A binder at this site on a bacterial peptidyl-prolyl cis-trans isomerase faced an awkward chemical problem. The surface consisted of a short helical stretch and several glycine-rich loops, so aromatic rings and prolines sat beside polar side chains and bare backbone. Covering the nonpolar parts risked taking water away from polar groups without offering them new partners.

Target sequence: MAIDPSKHYTATIVTDKGEITLQLFADKAPQTVNNFVFLARQGFYDGVTFHRVIRGFMAQTGDPTGTGAGGPGYTFADEFSPDLKHDGPGVVSMANSGPNTNGSQFFITYAAQPHLDGVHTVFGKVTAGMDVLEKLTPRDPQQNPNAPPGDRIRTIRITEE

Starting design, a 69-residue helical minibinder: MKLTPEEIEELFREFQEELGRELTKEEKRELFLEFAKMYIYQQLENKKYTFEEGFKEVFEENKEEFLNR

Computed backbone of the complex, before any changes:
Amino acid sequence: MAIDPSKHYTATIVTDKGEITLQLFADKAPQTVNNFVFLARQGFYDGVTFHRVIRGFMAQTGDPTGTGAGGPGYTFADEFSPDLKHDGPGVVSMANSGPNTNGSQFFITYAAQPHLDGVHTVFGKVTAGMDVLEKLTPRDPQQNPNAPPGDRIRTIRITEE
Amino acid sequence: MKLTPEEIEELFREFQEELGRELTKEEKRELFLEFAKMYIYQQLENKKYTFEEGFKEVFEENKEEFLNR
């Protein structure tokens, strides 16, 4: 593994609109956090956009193609925990296309989304920068598939304690 | 459906050996974009194939250009 699940992991998403800081739940979703940290350290997320940003719902990113169909070239299993729910703003969770199809795409909630519990793997929470998340330009590919690219991630820095 | 970060690192290392140099972070990012496109293509074809084969195809498609950098 690229991580030690017994350690504390923090991710800082750096954007032109500021930084968003995440606590990662390496103890509850170790494979998901391992994948996220691996991709971040390789620079996978550098230049990737928030391609789907829906006010009152979530901000989604992690697809290098910007289409919503891309991933890292592989998939892996869900890691659900009864302790980790979409119970408010700032929940960090994996996008997917059905059971056990996690890749690289993730989203951060703007509000509670309890209907996603047990369907999407929660692997972190926002600890700072919700104001930055709220500044992201709304973008709905279903309404305007030709919209300009969304706000981009400059990089994701990983801190291990 | 099973590549690990360790196996992906091995695939990158093998490609770097073929190039005779290390890949930069930007070059890895370029290759990850090509992997994402290959993944979409393979899903549209509804084919069972290994993720390793997809990675190797991307490497071969880009090898000559990367050798000339």

Every structure described here was modelled, and every effect on binding came from a calculation, with nothing measured in the lab. Each variant added one binder mutation to the best design so far and was compared with that design.

## Variant 1: Ile40Thr

Ile40, in the binder's second helix, lay against target Thr65, Ala69 and Gly70. With threonine there, predicted affinity fell sharply. The model could no longer place the binder reliably. Threonine is branched like isoleucine but smaller and more polar, so it probably covered this loop less well.

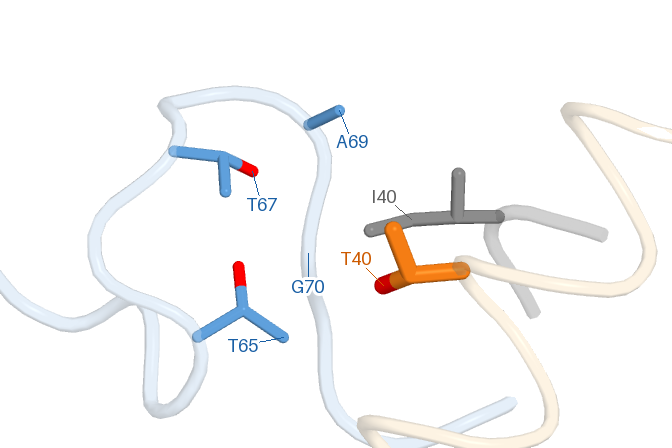
Ile40Thr near target Thr65, Thr67, Ala69 and Gly70, with the old side chain in gray, the new one in orange and target residues in blue. Only one of the repeated predictions is pictured each time, with dashes for its possible hydrogen bonds; some don't hold up in repeat predictions, and the text doesn't count them.

## Variant 2: Phe32Leu

Also in the second helix, binder Phe32 touched target Leu39, Gln42 and Phe44. The leucine variant scored far above the starting design and became the best design so far.

Leu32 kept only the Gln42 contact, but the interface shifted around it. Binder Glu6, Glu9 and Arg29 gained hydrogen bonds to target Asn34, Gln42 and the Gly43 backbone, respectively. Binder Lys25 lost its salt bridge to target Asp46, binder Arg29 stopped packing against that aspartate, and binder Leu33 left target Thr65. The smaller side chain may have let the helices settle into a better overall fit.

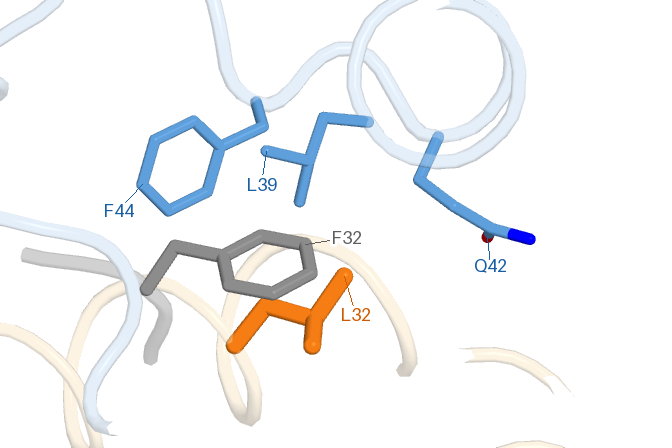
Phe32Leu with target Leu39, Gln42 and Phe44.

## Variant 3: Ile8Gln

From the first helix, binder Ile8 contacted the rings of target Phe38 and Tyr74. Glutamine made the design much less likely to bind, by the model, and no dependable complex emerged. A polar amide was presumably a poor substitute for hydrocarbon against these aromatic residues.

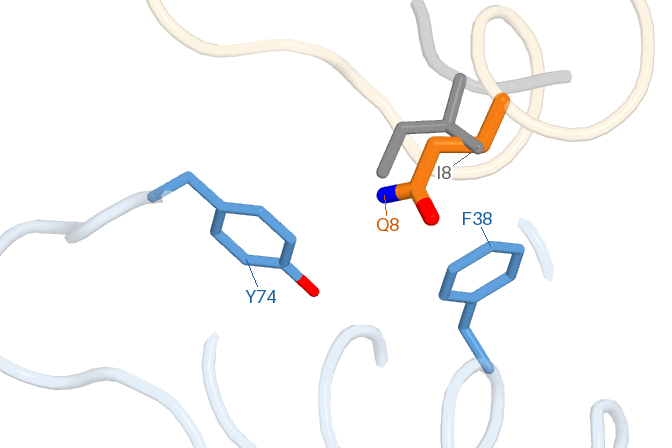
Ile8Gln with target Phe38 and Tyr74.

## Variant 4: Lys25Ile

In the best design so far, Lys25 of the binder's second helix hydrogen-bonded to the backbone of target Arg41. Isoleucine was predicted to be very damaging. The binding arrangement became uncertain, plausibly because a hydrocarbon side chain had no hydrogen bond to offer that backbone.

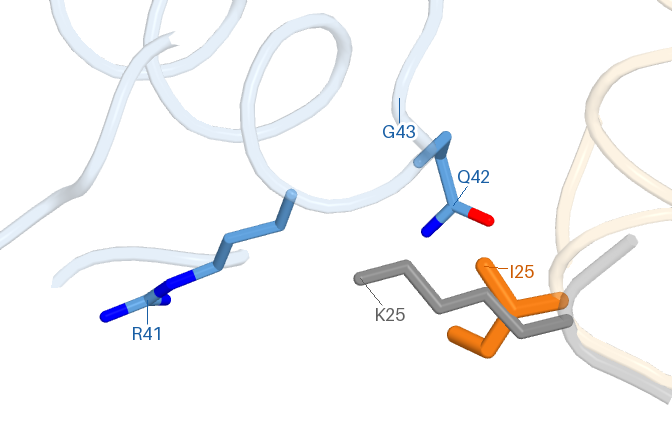
Lys25Ile with target Arg41, Gln42 and Gly43.

## Variant 5: Ile8Val

This mutation shortened binder Ile8, the neighbor of target Phe38 and Tyr74, by one carbon. The variant scored below the best design so far. Val8 still touched Phe38 but no longer reached Tyr74. Staying nonpolar cost less than switching to glutamine had, yet the position seemed to need isoleucine's length too.

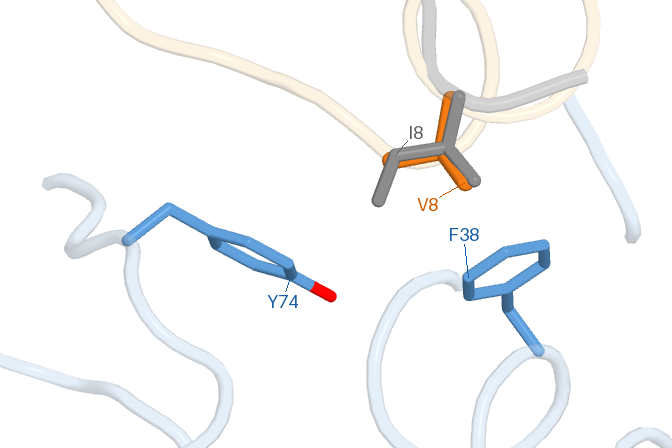
Ile8Val with target Phe38 and Tyr74.

## Variant 6: Phe35Leu

Binder Phe35, in the second helix, rested on target Gly73. The predicted effect of leucine was strongly negative, and the model found no convincing placement for the binder. Glycine leaves its backbone exposed, and a flat ring may have covered it better than a branched chain could. The same exchange that had helped at position 32 thus had the opposite effect one turn along the helix.

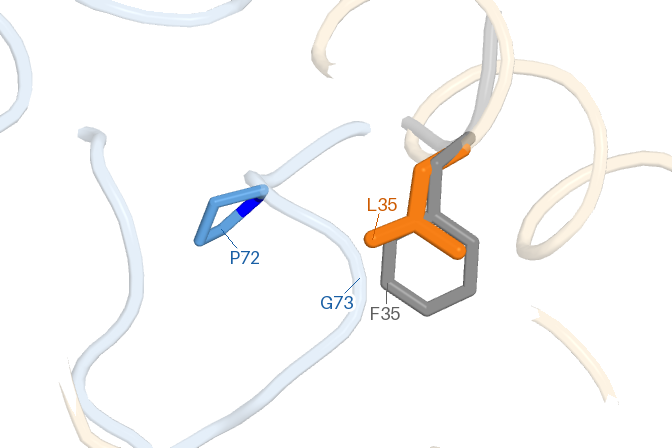
Phe35Leu with target Pro72 and Gly73.

## Variant 7: Arg29Gln

Arg29, in the binder's second helix, lay against target Gly43 and hydrogen-bonded to the backbones of Gly43 and Asp46. Predicted affinity fell when it became glutamine. Gln29 preserved the Gly43 interactions but lost the bond to Asp46, while binder Ile40 picked up contact with target Gly70. Glutamine was probably too short to span the loop as arginine had.

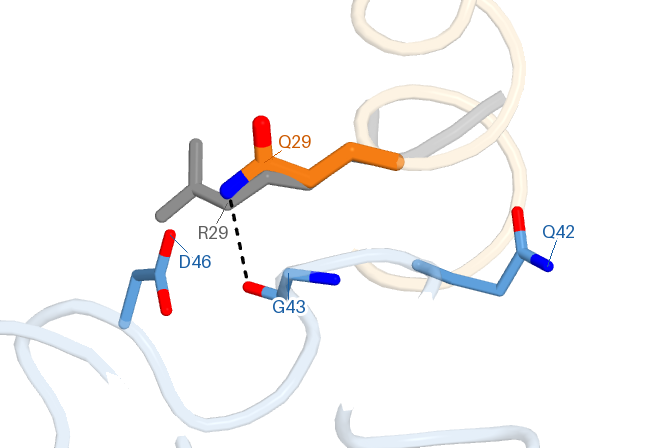
Arg29Gln with target Gln42, Gly43 and Asp46.

## Variant 8: Arg29Ala

Here binder Arg29, with its links to target Gly43 and Asp46, was cut back to a methyl group. By the model, this variant was far less likely to bind. Its position on the target could not be established. Alanine offered neither the packing nor the hydrogen bonding that glutamine had partly retained, which could account for the larger drop.

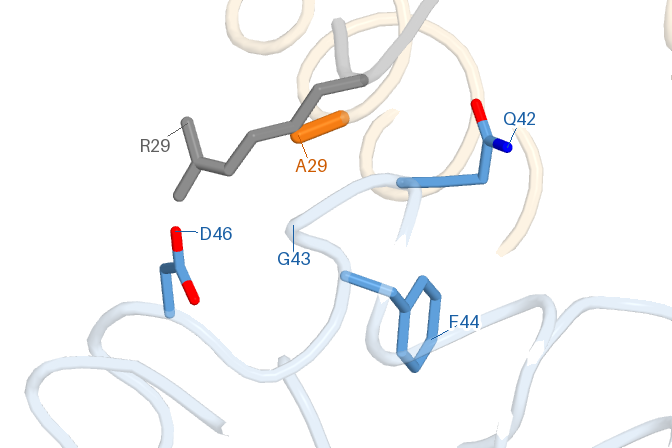
Arg29Ala with target Gln42, Gly43, Phe44 and Asp46.

## Variant 9: Leu33Gln

Binder Leu33 extended from the second helix to target Phe44 and Pro64. The glutamine variant scored far below the best design so far.

Gln33 still touched Phe44 and hydrogen-bonded to the backbones of target Phe44 and Asp46, and binder Leu32 gained contact with Phe44. However, the Pro64 contact disappeared, as did binder Arg29's bonds to the target Gly43 and Asp46 backbones. The new hydrogen bonds apparently came at the expense of existing ones, with nonpolar coverage lost as well.

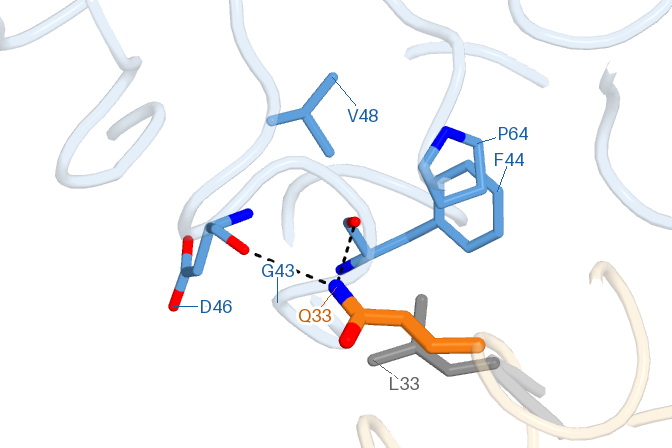
Leu33Gln with target Gly43, Phe44, Asp46, Val48 and Pro64.

## Variant 10: Ile8Arg

Arginine replaced binder Ile8 at its contact with target Phe38 and Tyr74. Predicted affinity fell steeply, and the modelled complex was unreliable. Although arginine can stack on aromatic rings, its bulk and charge probably did not suit a spot that seemed to favor a closely fitted hydrocarbon.

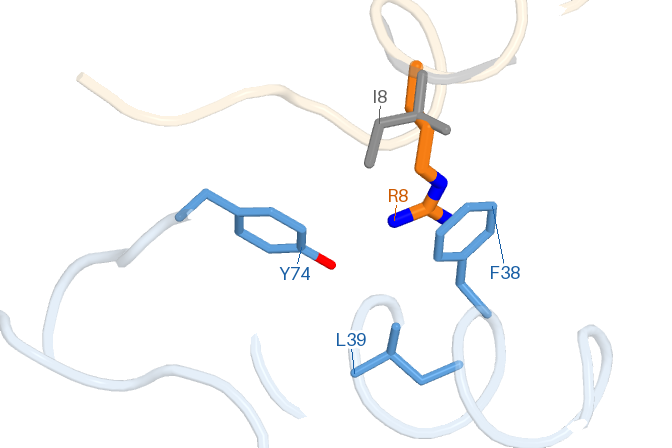
Ile8Arg, laid onto the earlier design's pose, with target Phe38, Leu39 and Tyr74.

## Variant 11: Lys25Leu

Binder Lys25, hydrogen-bonded to the target Arg41 backbone, was next changed to leucine. The predicted effect was heavily negative, with no trustworthy binding geometry. Leucine suits helices better than isoleucine does, so their shared result suggested that the trouble lay in losing lysine's long reach and charged tip.

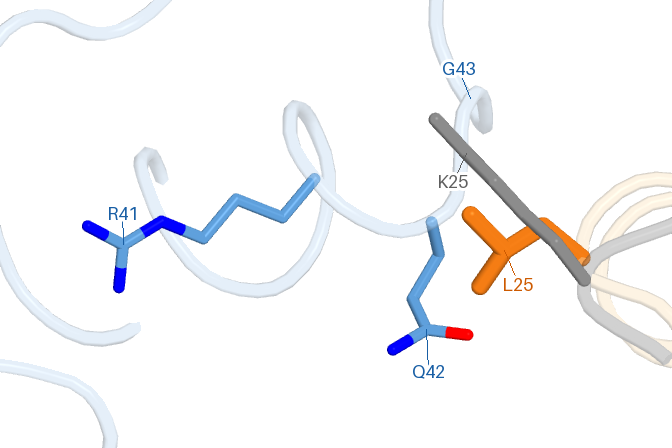
Lys25Leu with target Arg41, Gln42 and Gly43.

## Variant 12: Lys37Tyr

Lys37, in the binder's second helix, had no consistent contact with the target. Tyrosine was predicted to be advantageous, and it joined Leu32 in the best design so far.

Tyr37 hydrogen-bonded to the backbone of target Pro64 and lay against Thr65, while binder Ile40 gained contact with target Gly70. Tyrosine's pairing of a ring with a hydroxyl likely suited this loop, covering surface while giving the backbone a polar partner.

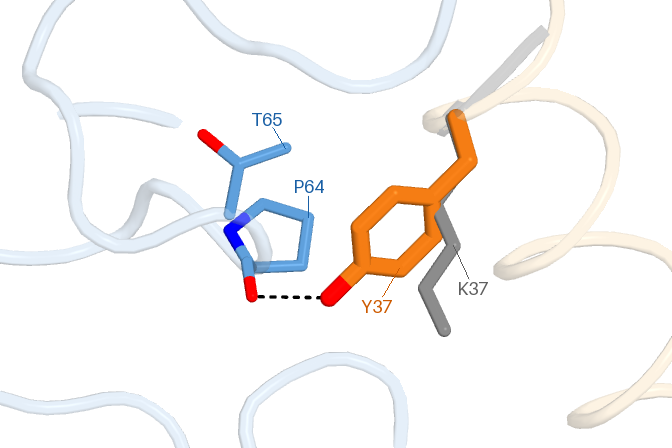
Lys37Tyr with target Pro64 and Thr65.

## Variant 13: Pro5Leu

At the start of the first helix, binder Pro5 sat against target Asn35 and Phe38. Leucine left the design much less likely to bind, according to the model.

Leu5 kept those contacts and added target Asn34, and binder Lys25 and Leu32 came to touch target Gln42 and Phe44, respectively. Meanwhile, binder Glu6 lost its contact with target Met1 and its hydrogen bond to Asn34, and binder Glu9 lost its bond to target Gln42. The bulkier, less rigid residue may have nudged the helix away from its polar partners.

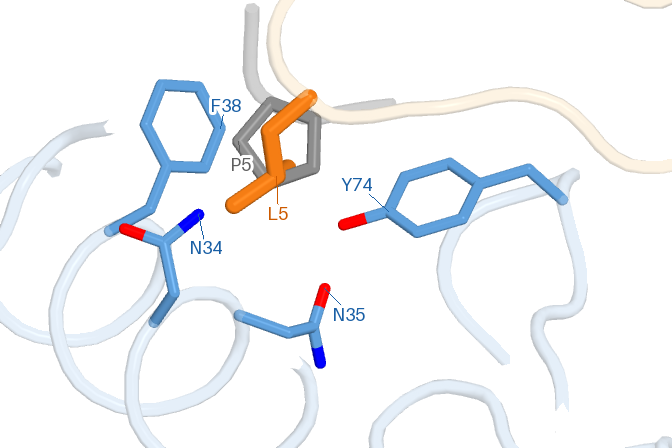
Pro5Leu with target Asn34, Asn35, Phe38 and Tyr74.

## Variant 14: Leu33Ala

This variant trimmed binder Leu33, which bridged target Phe44 and Pro64, to alanine. It scored far below the best design so far, and the model did not settle on a credible complex. Alanine was presumably too small to fill the space. Together with the glutamine result, this pointed to a need for both size and nonpolar character.

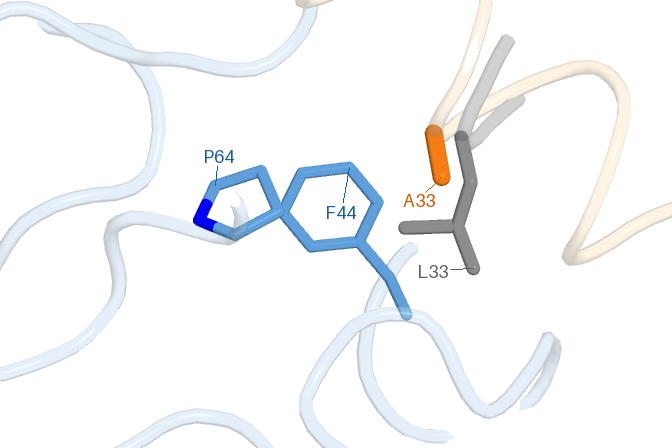
Leu33Ala with target Phe44 and Pro64.

## Variant 15: Arg29Leu

Leucine took the place of binder Arg29, the hydrogen-bond partner of the target Gly43 and Asp46 backbones. The predicted effect was negative.

Leu29 touched target Gly43 and Phe44 but made no hydrogen bonds to them. Elsewhere, binder Glu6 gained a bond to the target Ala2 backbone, binder Lys25 met target Gln42, and binder Glu9 lost its bond to Gln42. Like glutamine, leucine cost less than alanine, suggesting that packing supplied part of arginine's contribution and backbone bonding added to it.

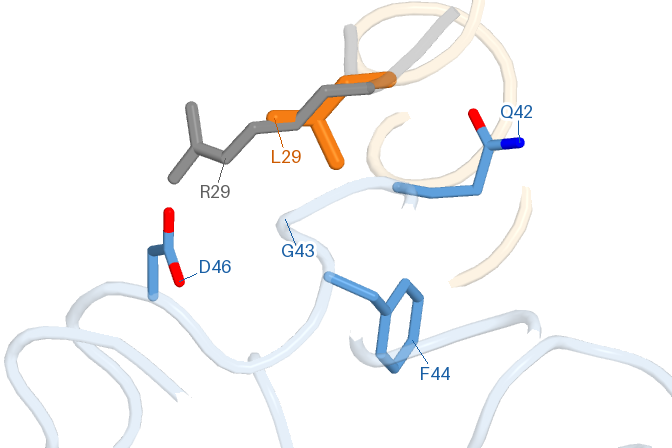
Arg29Leu with target Gln42, Gly43, Phe44 and Asp46.

## Variant 16: Leu3Tyr

Binder Leu3, in the loop before the first helix, touched target Tyr74. With tyrosine there, predicted affinity rose, and the mutation was kept. Tyr3 contacted the same target residue, while binder Ala36 lost contact with target Pro72. Ring-to-ring packing might have helped, but the contacts alone did not explain the gain.

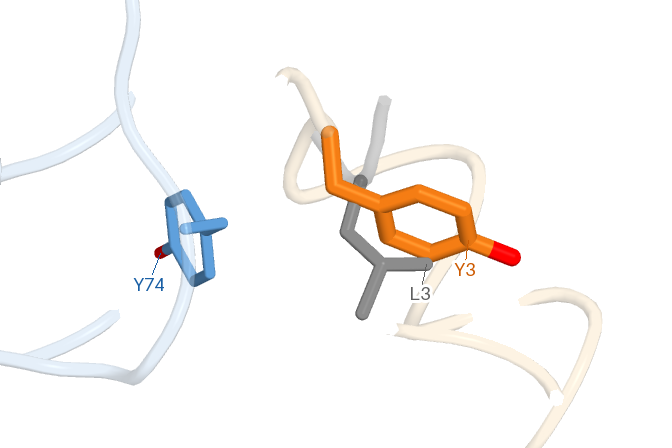
Leu3Tyr with target Tyr74.

## The resulting design

The best design overall carried Phe32Leu, Lys37Tyr and Leu3Tyr. It scored far above the starting design, and its interface was predicted with confidence.

Final sequence: MKYTPEEIEELFREFQEELGRELTKEEKRELLLEFAYMYIYQQLENKKYTFEEGFKEVFEENKEEFLNR

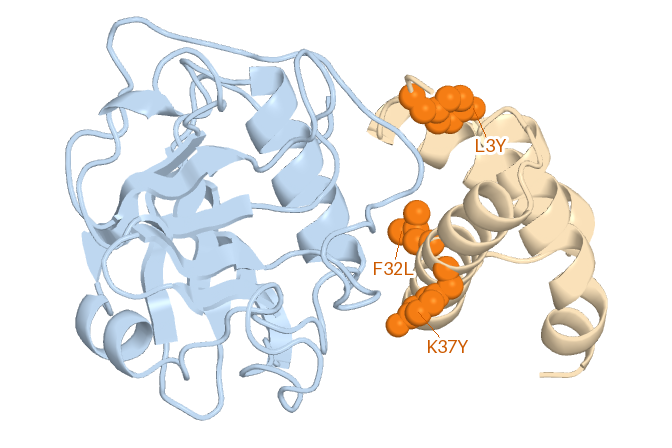
The whole final complex, with the target in pale blue, the binder in pale orange and the side chains that differ from the start as orange spheres.

## What this target wanted from a binder

The predictions favored closely fitted side chains on the target's nonpolar patches. Around target Phe38 and Tyr74, that meant a compact proline at binder position 5, isoleucine at 8 and tyrosine at 3, supported by the unvaried binder Phe51. Around target Gln42, Phe44 and Pro64, it meant leucines at binder positions 32 and 33. The target's glycine-rich loop was best covered by binder Phe35 over Gly73 and binder Ile40 over Gly70.

Exposed target backbone favored long side chains able to donate hydrogen bonds: binder Arg29 for Gly43 and Asp46, and binder Tyr37 for Pro64. Binder Lys25 was also preferred to the nonpolar replacements tried, although its bond to target Arg41 was not a steady feature of the final model.

The predictions argued against smaller or polar residues at binder positions 8, 33 and 40, extra bulk at 5 and 32, removal of the ring at 35, and loss of the long, charged side chains at 25 and 29. They also disfavored new local contacts that came at the price of hydrogen bonds elsewhere in the interface.